# Nanobody substitutions against a SMODS-associated protein

A tyrosine on one of the target's helices meets both the framework and the CDR3 loop of the starting nanobody (VHH). The target is a "SMODS-associated and fused to various effectors" domain-containing protein from Pseudomonadaceae. All structures and binding effects described here are computed rather than measured.

Target sequence: MKTEPVINLTKFKVTPELASFGVHDLSNWKEFQEIRSLLYYPDPPNREQIAQRVERLTAIALREAKKTGSTQVLVSCPPWMLSPLCKELLYLNMQPVVTFTKSNNDKGVTVISLVNAA

Starting nanobody: EVQLVESGGGLVQPGRSLTLSCAASGSTLSTNIVGWYRQAPGKQRELVAAIVGDVTKYADSVKGRFTISRDNAKNSIYLQMNSLRPEDTALYYCARPSKSDFGRLYWGQGTQVTVSS

Computed backbone of the complex, before any changes:
Amino acid sequence: MKTEPVINLTKFKVTPELASFGVHDLSNWKEFQEIRSLLYYPDPPNREQIAQRVERLTAIALREAKKTGSTQVLVSCPPWMLSPLCKELLYLNMQPVVTFTKSNNDKGVTVISLVNAA
Amino acid sequence: EVQLVESGGGLVQPGRSLTLSCAASGSTLSTNIVGWYRQAPGKQRELVAAIVGDVTKYADSVKGRFTISRDNAKNSIYLQMNSLRPEDTALYYCARPSKSDFGRLYWGQGTQVTVSS
Repeated sequence: MKTEPVINLTKFKVTPELASFGVHDLSNWKEFQEIRSLLYYPDPPNREQIAQRVERLTAIALREAKKTGSTQVLVSCPPWMLSPLCKELLYLNMQPVVTFTKSNNDKGVTVISLVNAA
Repeated sequence: EVQLVESGGGLVQPGRSLTLSCAASGSTLSTNIVGWYRQAPGKQRELVAAIVGDVTKYADSVKGRFTISRDNAKNSIYLQMNSLRPEDTALYYCARPSKSDFGRLYWGQGTQVTVSS
């Protein structure tokens, strides 16, 4: 096995660039659509909202992991979710990762690597 | 604070079965994540099985032999362990995440399972 598969737990579809790092979209399109609402906070969050959404995101990641054998999860979320989401994933032996990017002289960003988020 | 009490451990011969129980006090309605972990002497604690919402996860070493379940009416979680092997010998803990302190797990005291001929 050359590259460990990485679950896309972000609101964006996987680009060819991310696919080259082993990132794949969720097989369940309804759960993919749900991620956008789970990550969207138009008003200040409360603890119950954060906890429920983190639990739901974790369940989505775990369901996909059962289908694919993936142990890595690409996350991109508001700062108040990051710590609790990473901790729950780690408790379930899933490794949260984030992108490391470099600016390309204001022409966009390039993904250089995936980095452990916790 | 939530109190977790494990029971059902014991000494059994290889190939036999045990059912572990974990009774919880306090509210569990606000979290859907529960799990069983184990620690053998000299080893790190490892995940055995978990339920997250409607999804279950098993360690590769126990898949097909162990079954986790939850009875919300009794505020309890269970681990059915079949086809036990000597390498399953460990102190077994149930755990659940804290709702009030993100990243903290509540643990029980553990119940010993020893599989030996």

Numbering runs sequentially along each chain and follows no antibody scheme. Each candidate is built on, and compared with, the incumbent, the best design so far.

1. What happens with p.Asp54Ser and p.Gly103Phe together? In CDR2, Asp54 forms a salt bridge with target Arg63; in CDR3, the Gly103 backbone hydrogen-bonds to target Tyr91. Prediction: The candidate comes out far behind. No reliable pose emerges, so the lost charge pair and the added bulk are both only possible causes.

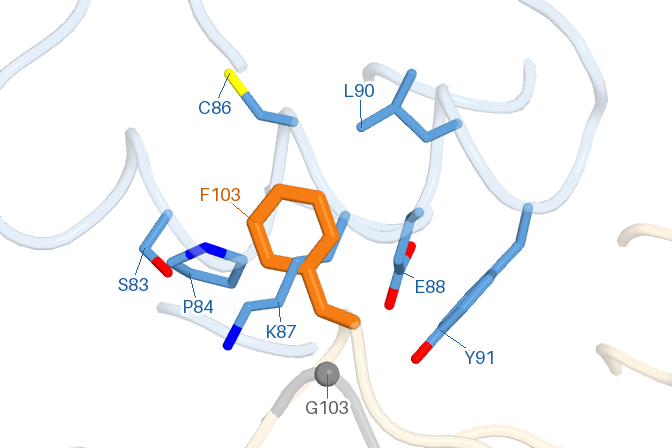
The p.Gly103Phe variant laid onto the earlier pose near target Pro84, Lys87 and Tyr91, with the old residue gray, the new orange and the target blue. In every panel, a dashed line is a polar contact in that particular model; some don't hold up in repeat predictions, and the text doesn't count them.

2. How does p.Lys99Trp fare? Lys99, in CDR3, lies against target Glu48 and pairs with its charge. Prediction: It falls behind the incumbent. Trp99 touches target Ile50 and Pro84, which binder Phe102 gives up, while binder Pro97 reaches target Glu88. In this pose, the two aromatic rings may compete for one patch.

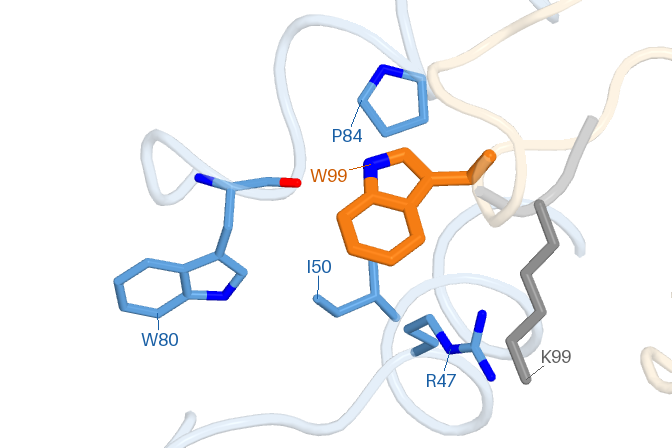
p.Lys99Trp near target Arg47, Ile50 and Pro84, with the old binder laid onto the new pose.

3. What does p.Lys57Tyr do? Lys57, in CDR2, rests on target Leu62 and hydrogen-bonds to the backbone of target Leu92. Prediction: This candidate comes out behind. Tyr57 still touches Leu62 but bonds to target Asn93 instead, and binder Thr31 loses its hydrogen bond to target Glu55. A flexible lysine probably reaches the backbone more easily than a rigid ring does.

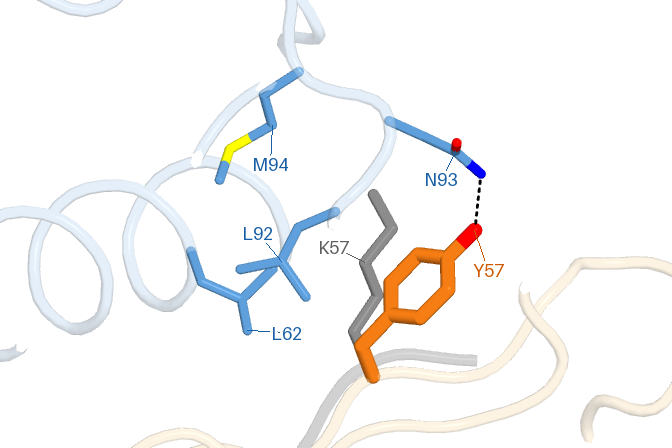
p.Lys57Tyr beside target Leu62, Leu92 and Asn93.

4. What follows from p.Ser30Arg? Ser30, in CDR1, only grazes target Glu48 and Glu55. Prediction: The result is about level, and the incumbent stays. Arg30 finds no lasting partner despite the nearby acids. Binder Thr31 loses its bond to target Glu55, and binder Lys99 its salt bridge, suggesting that neither link is essential.

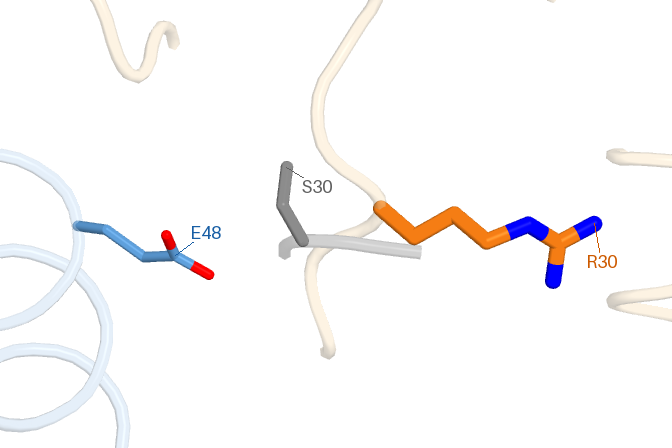
p.Ser30Arg near target Glu48.

5. How do p.Ser30Tyr and p.Gly103Asp fare together? Ser30 brushes the two target glutamates, and Gly103 bonds through its backbone to target Tyr91. Prediction: The pair lands behind. Tyr30 meets target Glu48, and Asp103 touches target Lys87 while keeping its backbone bond. Binder Thr31 and Asn32 both lose bonds to target Glu55, and binder Phe102 leaves target Ile50. These losses may outweigh the gains, but neither substitution can be singled out.

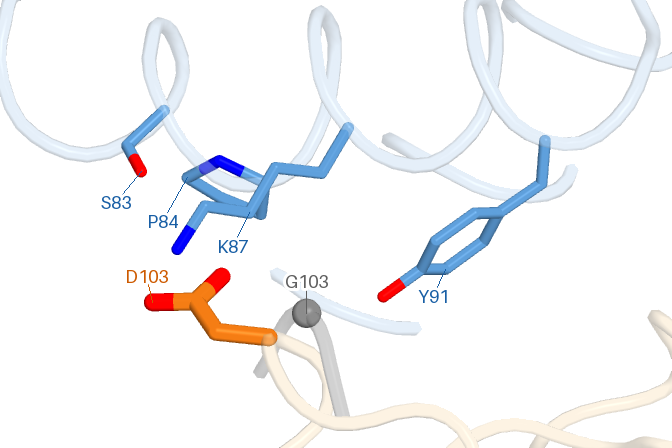
p.Gly103Asp among target Pro84, Lys87 and Tyr91.

6. What is the effect of p.Leu105Met? Leu105, in CDR3, leans on target Tyr91. Prediction: Candidate and incumbent roughly tie, so leucine stays. Met105 makes the same contact, suggesting that either nonpolar chain can cover the ring. Binder Thr31 again loses its bond to target Glu55.

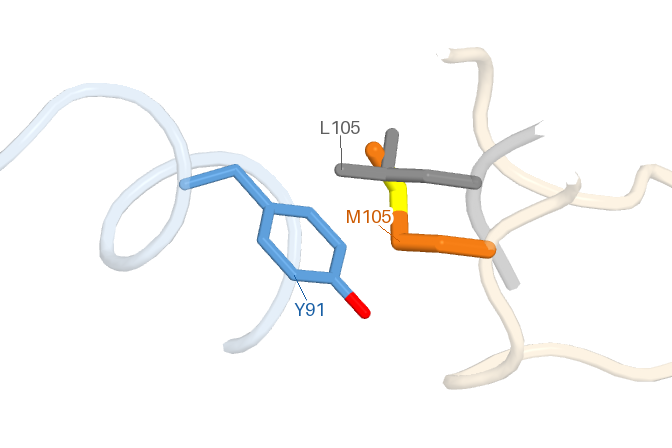
p.Leu105Met beside target Tyr91.

7. Where does p.Ser30Lys place? The serine sits at the fringe of target Glu48 and Glu55. Prediction: It finishes about even and is not kept. Like arginine, Lys30 makes no stable contact, so a positive charge here seems to add little.

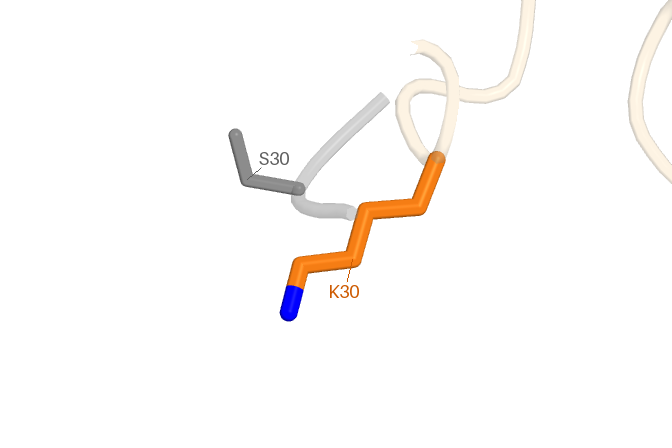
p.Ser30Lys, with the old binder laid onto the new pose and no target residue near enough to draw.

8. What comes of p.Gly53Glu with p.Thr56Ile? In CDR2, Gly53 has no regular partner, while Thr56 bonds to target Lys66 through both backbone and side chain. Prediction: The candidate comes out ahead and becomes the incumbent. Glu53 lies against target Arg56 and Ala59, forming a salt bridge with the arginine. Ile56 keeps only the backbone bond. The new charge pair is the likelier source of the gain, though neither substitution is tested alone.

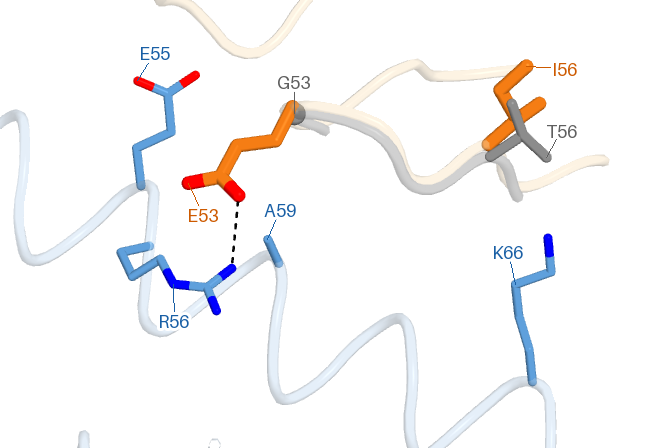
p.Gly53Glu and p.Thr56Ile with target Glu55, Arg56, Ala59 and Lys66.

9. What happens with p.Asn32Tyr plus p.Asp54Trp? The backbone of Asn32, in CDR1, bonds to target Glu55, and Asp54 pairs with target Arg63. Prediction: This pair ends far behind. The model finds no dependable pose. Candidate 1 also removes Asp54, which hints that its salt bridge matters, but both candidates add an aromatic ring elsewhere too.

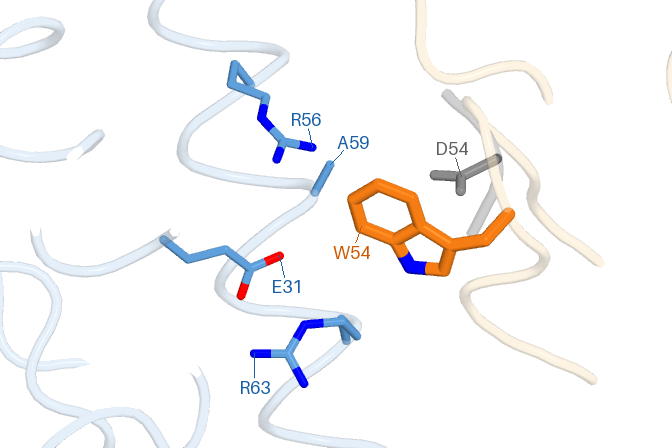
p.Asp54Trp near target Arg56, Ala59 and Arg63.

10. How does p.Lys99Trp fare on the current incumbent? Lys99 still forms its salt bridge with target Glu48. Prediction: It runs about level and is not adopted. Trp99 now touches target Ala51, Val54, Pro84 and Glu88, while binder Phe102 loses target Arg47, Ile50 and Pro84. Broader tryptophan packing than in candidate 2 may offset those losses.

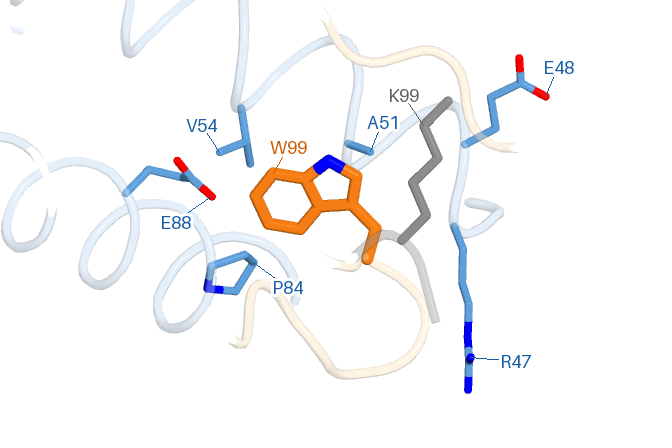
p.Lys99Trp among target Glu48, Ala51, Val54, Pro84 and Glu88.

11. What does p.Asn32Gly do? Asn32 holds target Glu55 through a backbone hydrogen bond. Prediction: Little changes, and the incumbent stands. Gly32 keeps the bond, which needs no side chain, and binder Lys99 gains contact with target Ala51. The asparagine side chain appears dispensable.

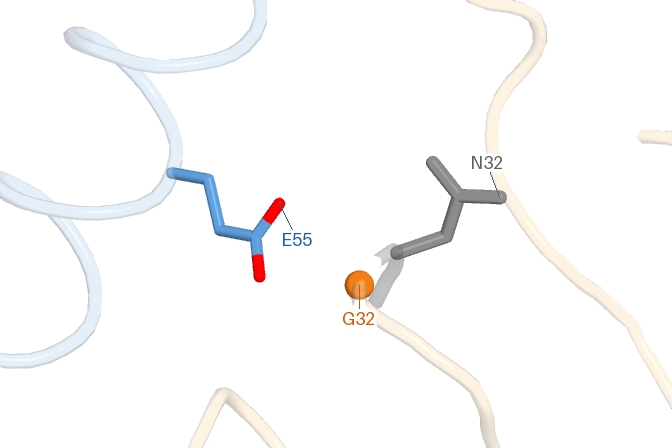
p.Asn32Gly beside target Glu55.

12. Where do p.Phe102Tyr and p.Leu105Ile place together? In CDR3, Phe102 nestles among target Arg47, Ile50, Ala51 and Pro84, and Leu105 touches target Tyr91. Prediction: They come out behind. Tyr102 retains only Pro84, while Ile105 stays on Tyr91, where binder Tyr37 adds packing. The added hydroxyl may suit the largely nonpolar patch poorly, although isoleucine could share the blame.

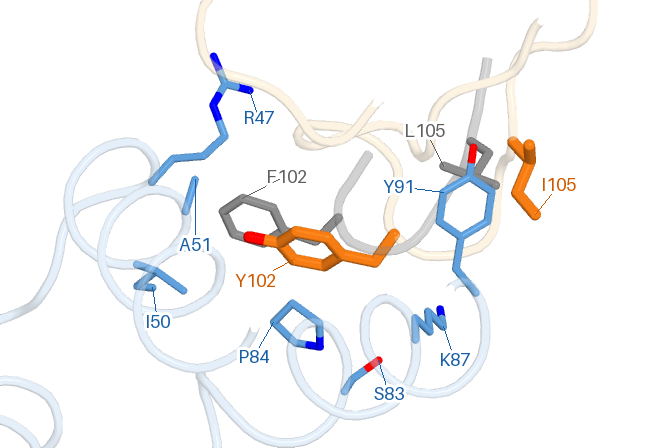
p.Phe102Tyr and p.Leu105Ile with target Arg47, Ile50, Ala51, Pro84 and Tyr91.

13. What follows from p.Glu53Asp with p.Lys57Met? Glu53 pairs with target Arg56 and lies along it and target Ala59; Lys57 touches target Leu62 and bonds to the target Leu92 backbone. Prediction: The candidate drops behind. Asp53 keeps the salt bridge but loses the packing, and binder Asp54 also pairs with Arg56. Met57 keeps Leu62, but its side chain cannot donate the hydrogen bond. Either loss could matter, and the second echoes candidate 3.

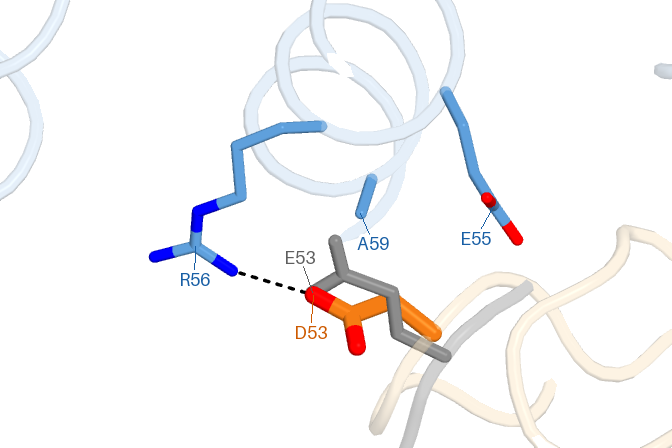
p.Glu53Asp near target Glu55, Arg56 and Ala59.

14. What is the effect of p.Gly103Ser? Gly103 offers its backbone bond to target Tyr91. Prediction: The two designs are roughly even, so glycine remains. Ser103 trades that bond for contact with target Lys87, and the changes may cancel.

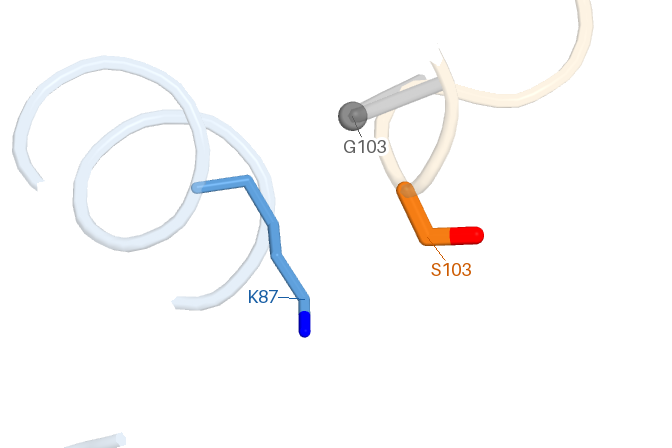
p.Gly103Ser beside target Lys87.

15. How does p.Phe102Leu fare? The phenylalanine contacts target Arg47, Ile50, Ala51 and Pro84. Prediction: Leucine moves ahead, giving a new incumbent. It touches the same four residues, so the contacts alone do not explain the gain. A smaller, branched side chain may fit the patch more comfortably.

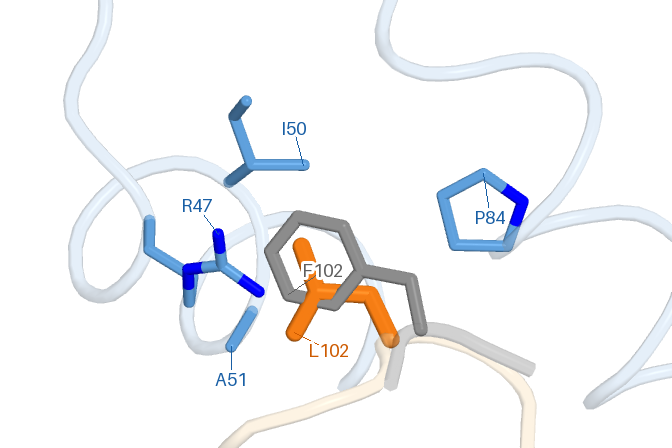
p.Phe102Leu among target Arg47, Ile50, Ala51 and Pro84.

16. What does p.Asn32Gly do with binder Leu102 in place? Asn32 now presses against target Glu55 as well as bonding to it through the backbone. Prediction: The candidate comes out ahead and takes over. Gly32 keeps the bond. Binder Thr31 gains packing on target Ala51 and Glu55, and binder Ile33 on target Leu92, while binder Val52 leaves target Leu62. Glycine may let CDR1 settle closer, though the tie in candidate 11 suggests that the benefit depends on context.

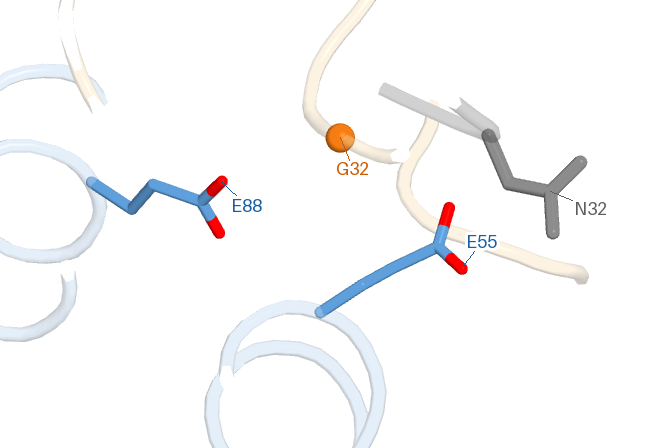
p.Asn32Gly near target Glu55 and Glu88, with the old binder laid onto the new pose.

Candidate 16 is the best design overall and comes out far ahead of the start in the prediction, with a confidently modelled interface. It carries p.Asn32Gly, p.Gly53Glu, p.Thr56Ile and p.Phe102Leu.

Final nanobody: EVQLVESGGGLVQPGRSLTLSCAASGSTLSTGIVGWYRQAPGKQRELVAAIVEDVIKYADSVKGRFTISRDNAKNSIYLQMNSLRPEDTALYYCARPSKSDLGRLYWGQGTQVTVSS

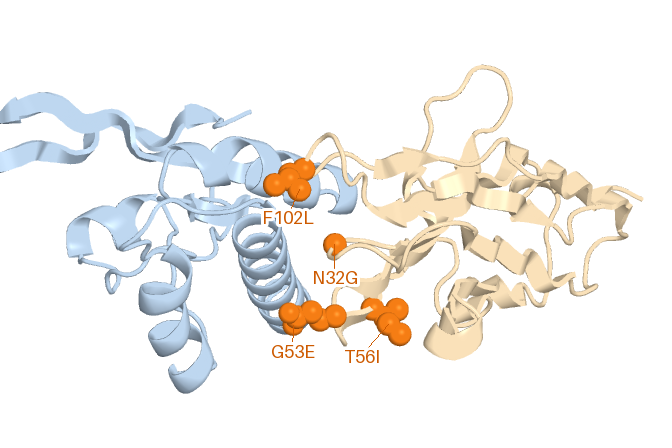
The whole final complex, with the target pale blue, the binder pale orange and the side chains that differ from the start as orange spheres.

Against this mostly helical site, the predictions favor a CDR2 that combines acids with nonpolar packing. Binder Glu53 and Asp54 pair with target Arg56 and Arg63, while binder Val52 and Val55 together cover target Thr58, Ala59, Leu62 and Leu92. Binder Lys57 reaches the target Leu92 backbone, and the backbone of binder Ile56 holds target Lys66.

In CDR3, they favor leucine at 102 against target Arg47, Ile50 and Pro84, and leucine or methionine at 105 on target Tyr91. Binder framework residues Tyr37 and Trp107 also engage that tyrosine. The binder backbone at 99 and 100 bonds to target Arg47, and binder Asp101 pairs with target Lys87. With Leu102 present, glycine is preferred at binder position 32, holding target Glu55 while its neighbors pack on either side.

The predictions discourage replacing binder Lys57 and, less certainly because the evidence comes from paired substitutions, removing Asp54 or placing aromatic rings at 32 or 103, aspartate at 103 or tyrosine at 102. Positive charge at 30 and tryptophan at 99 bring no predicted gain in binding.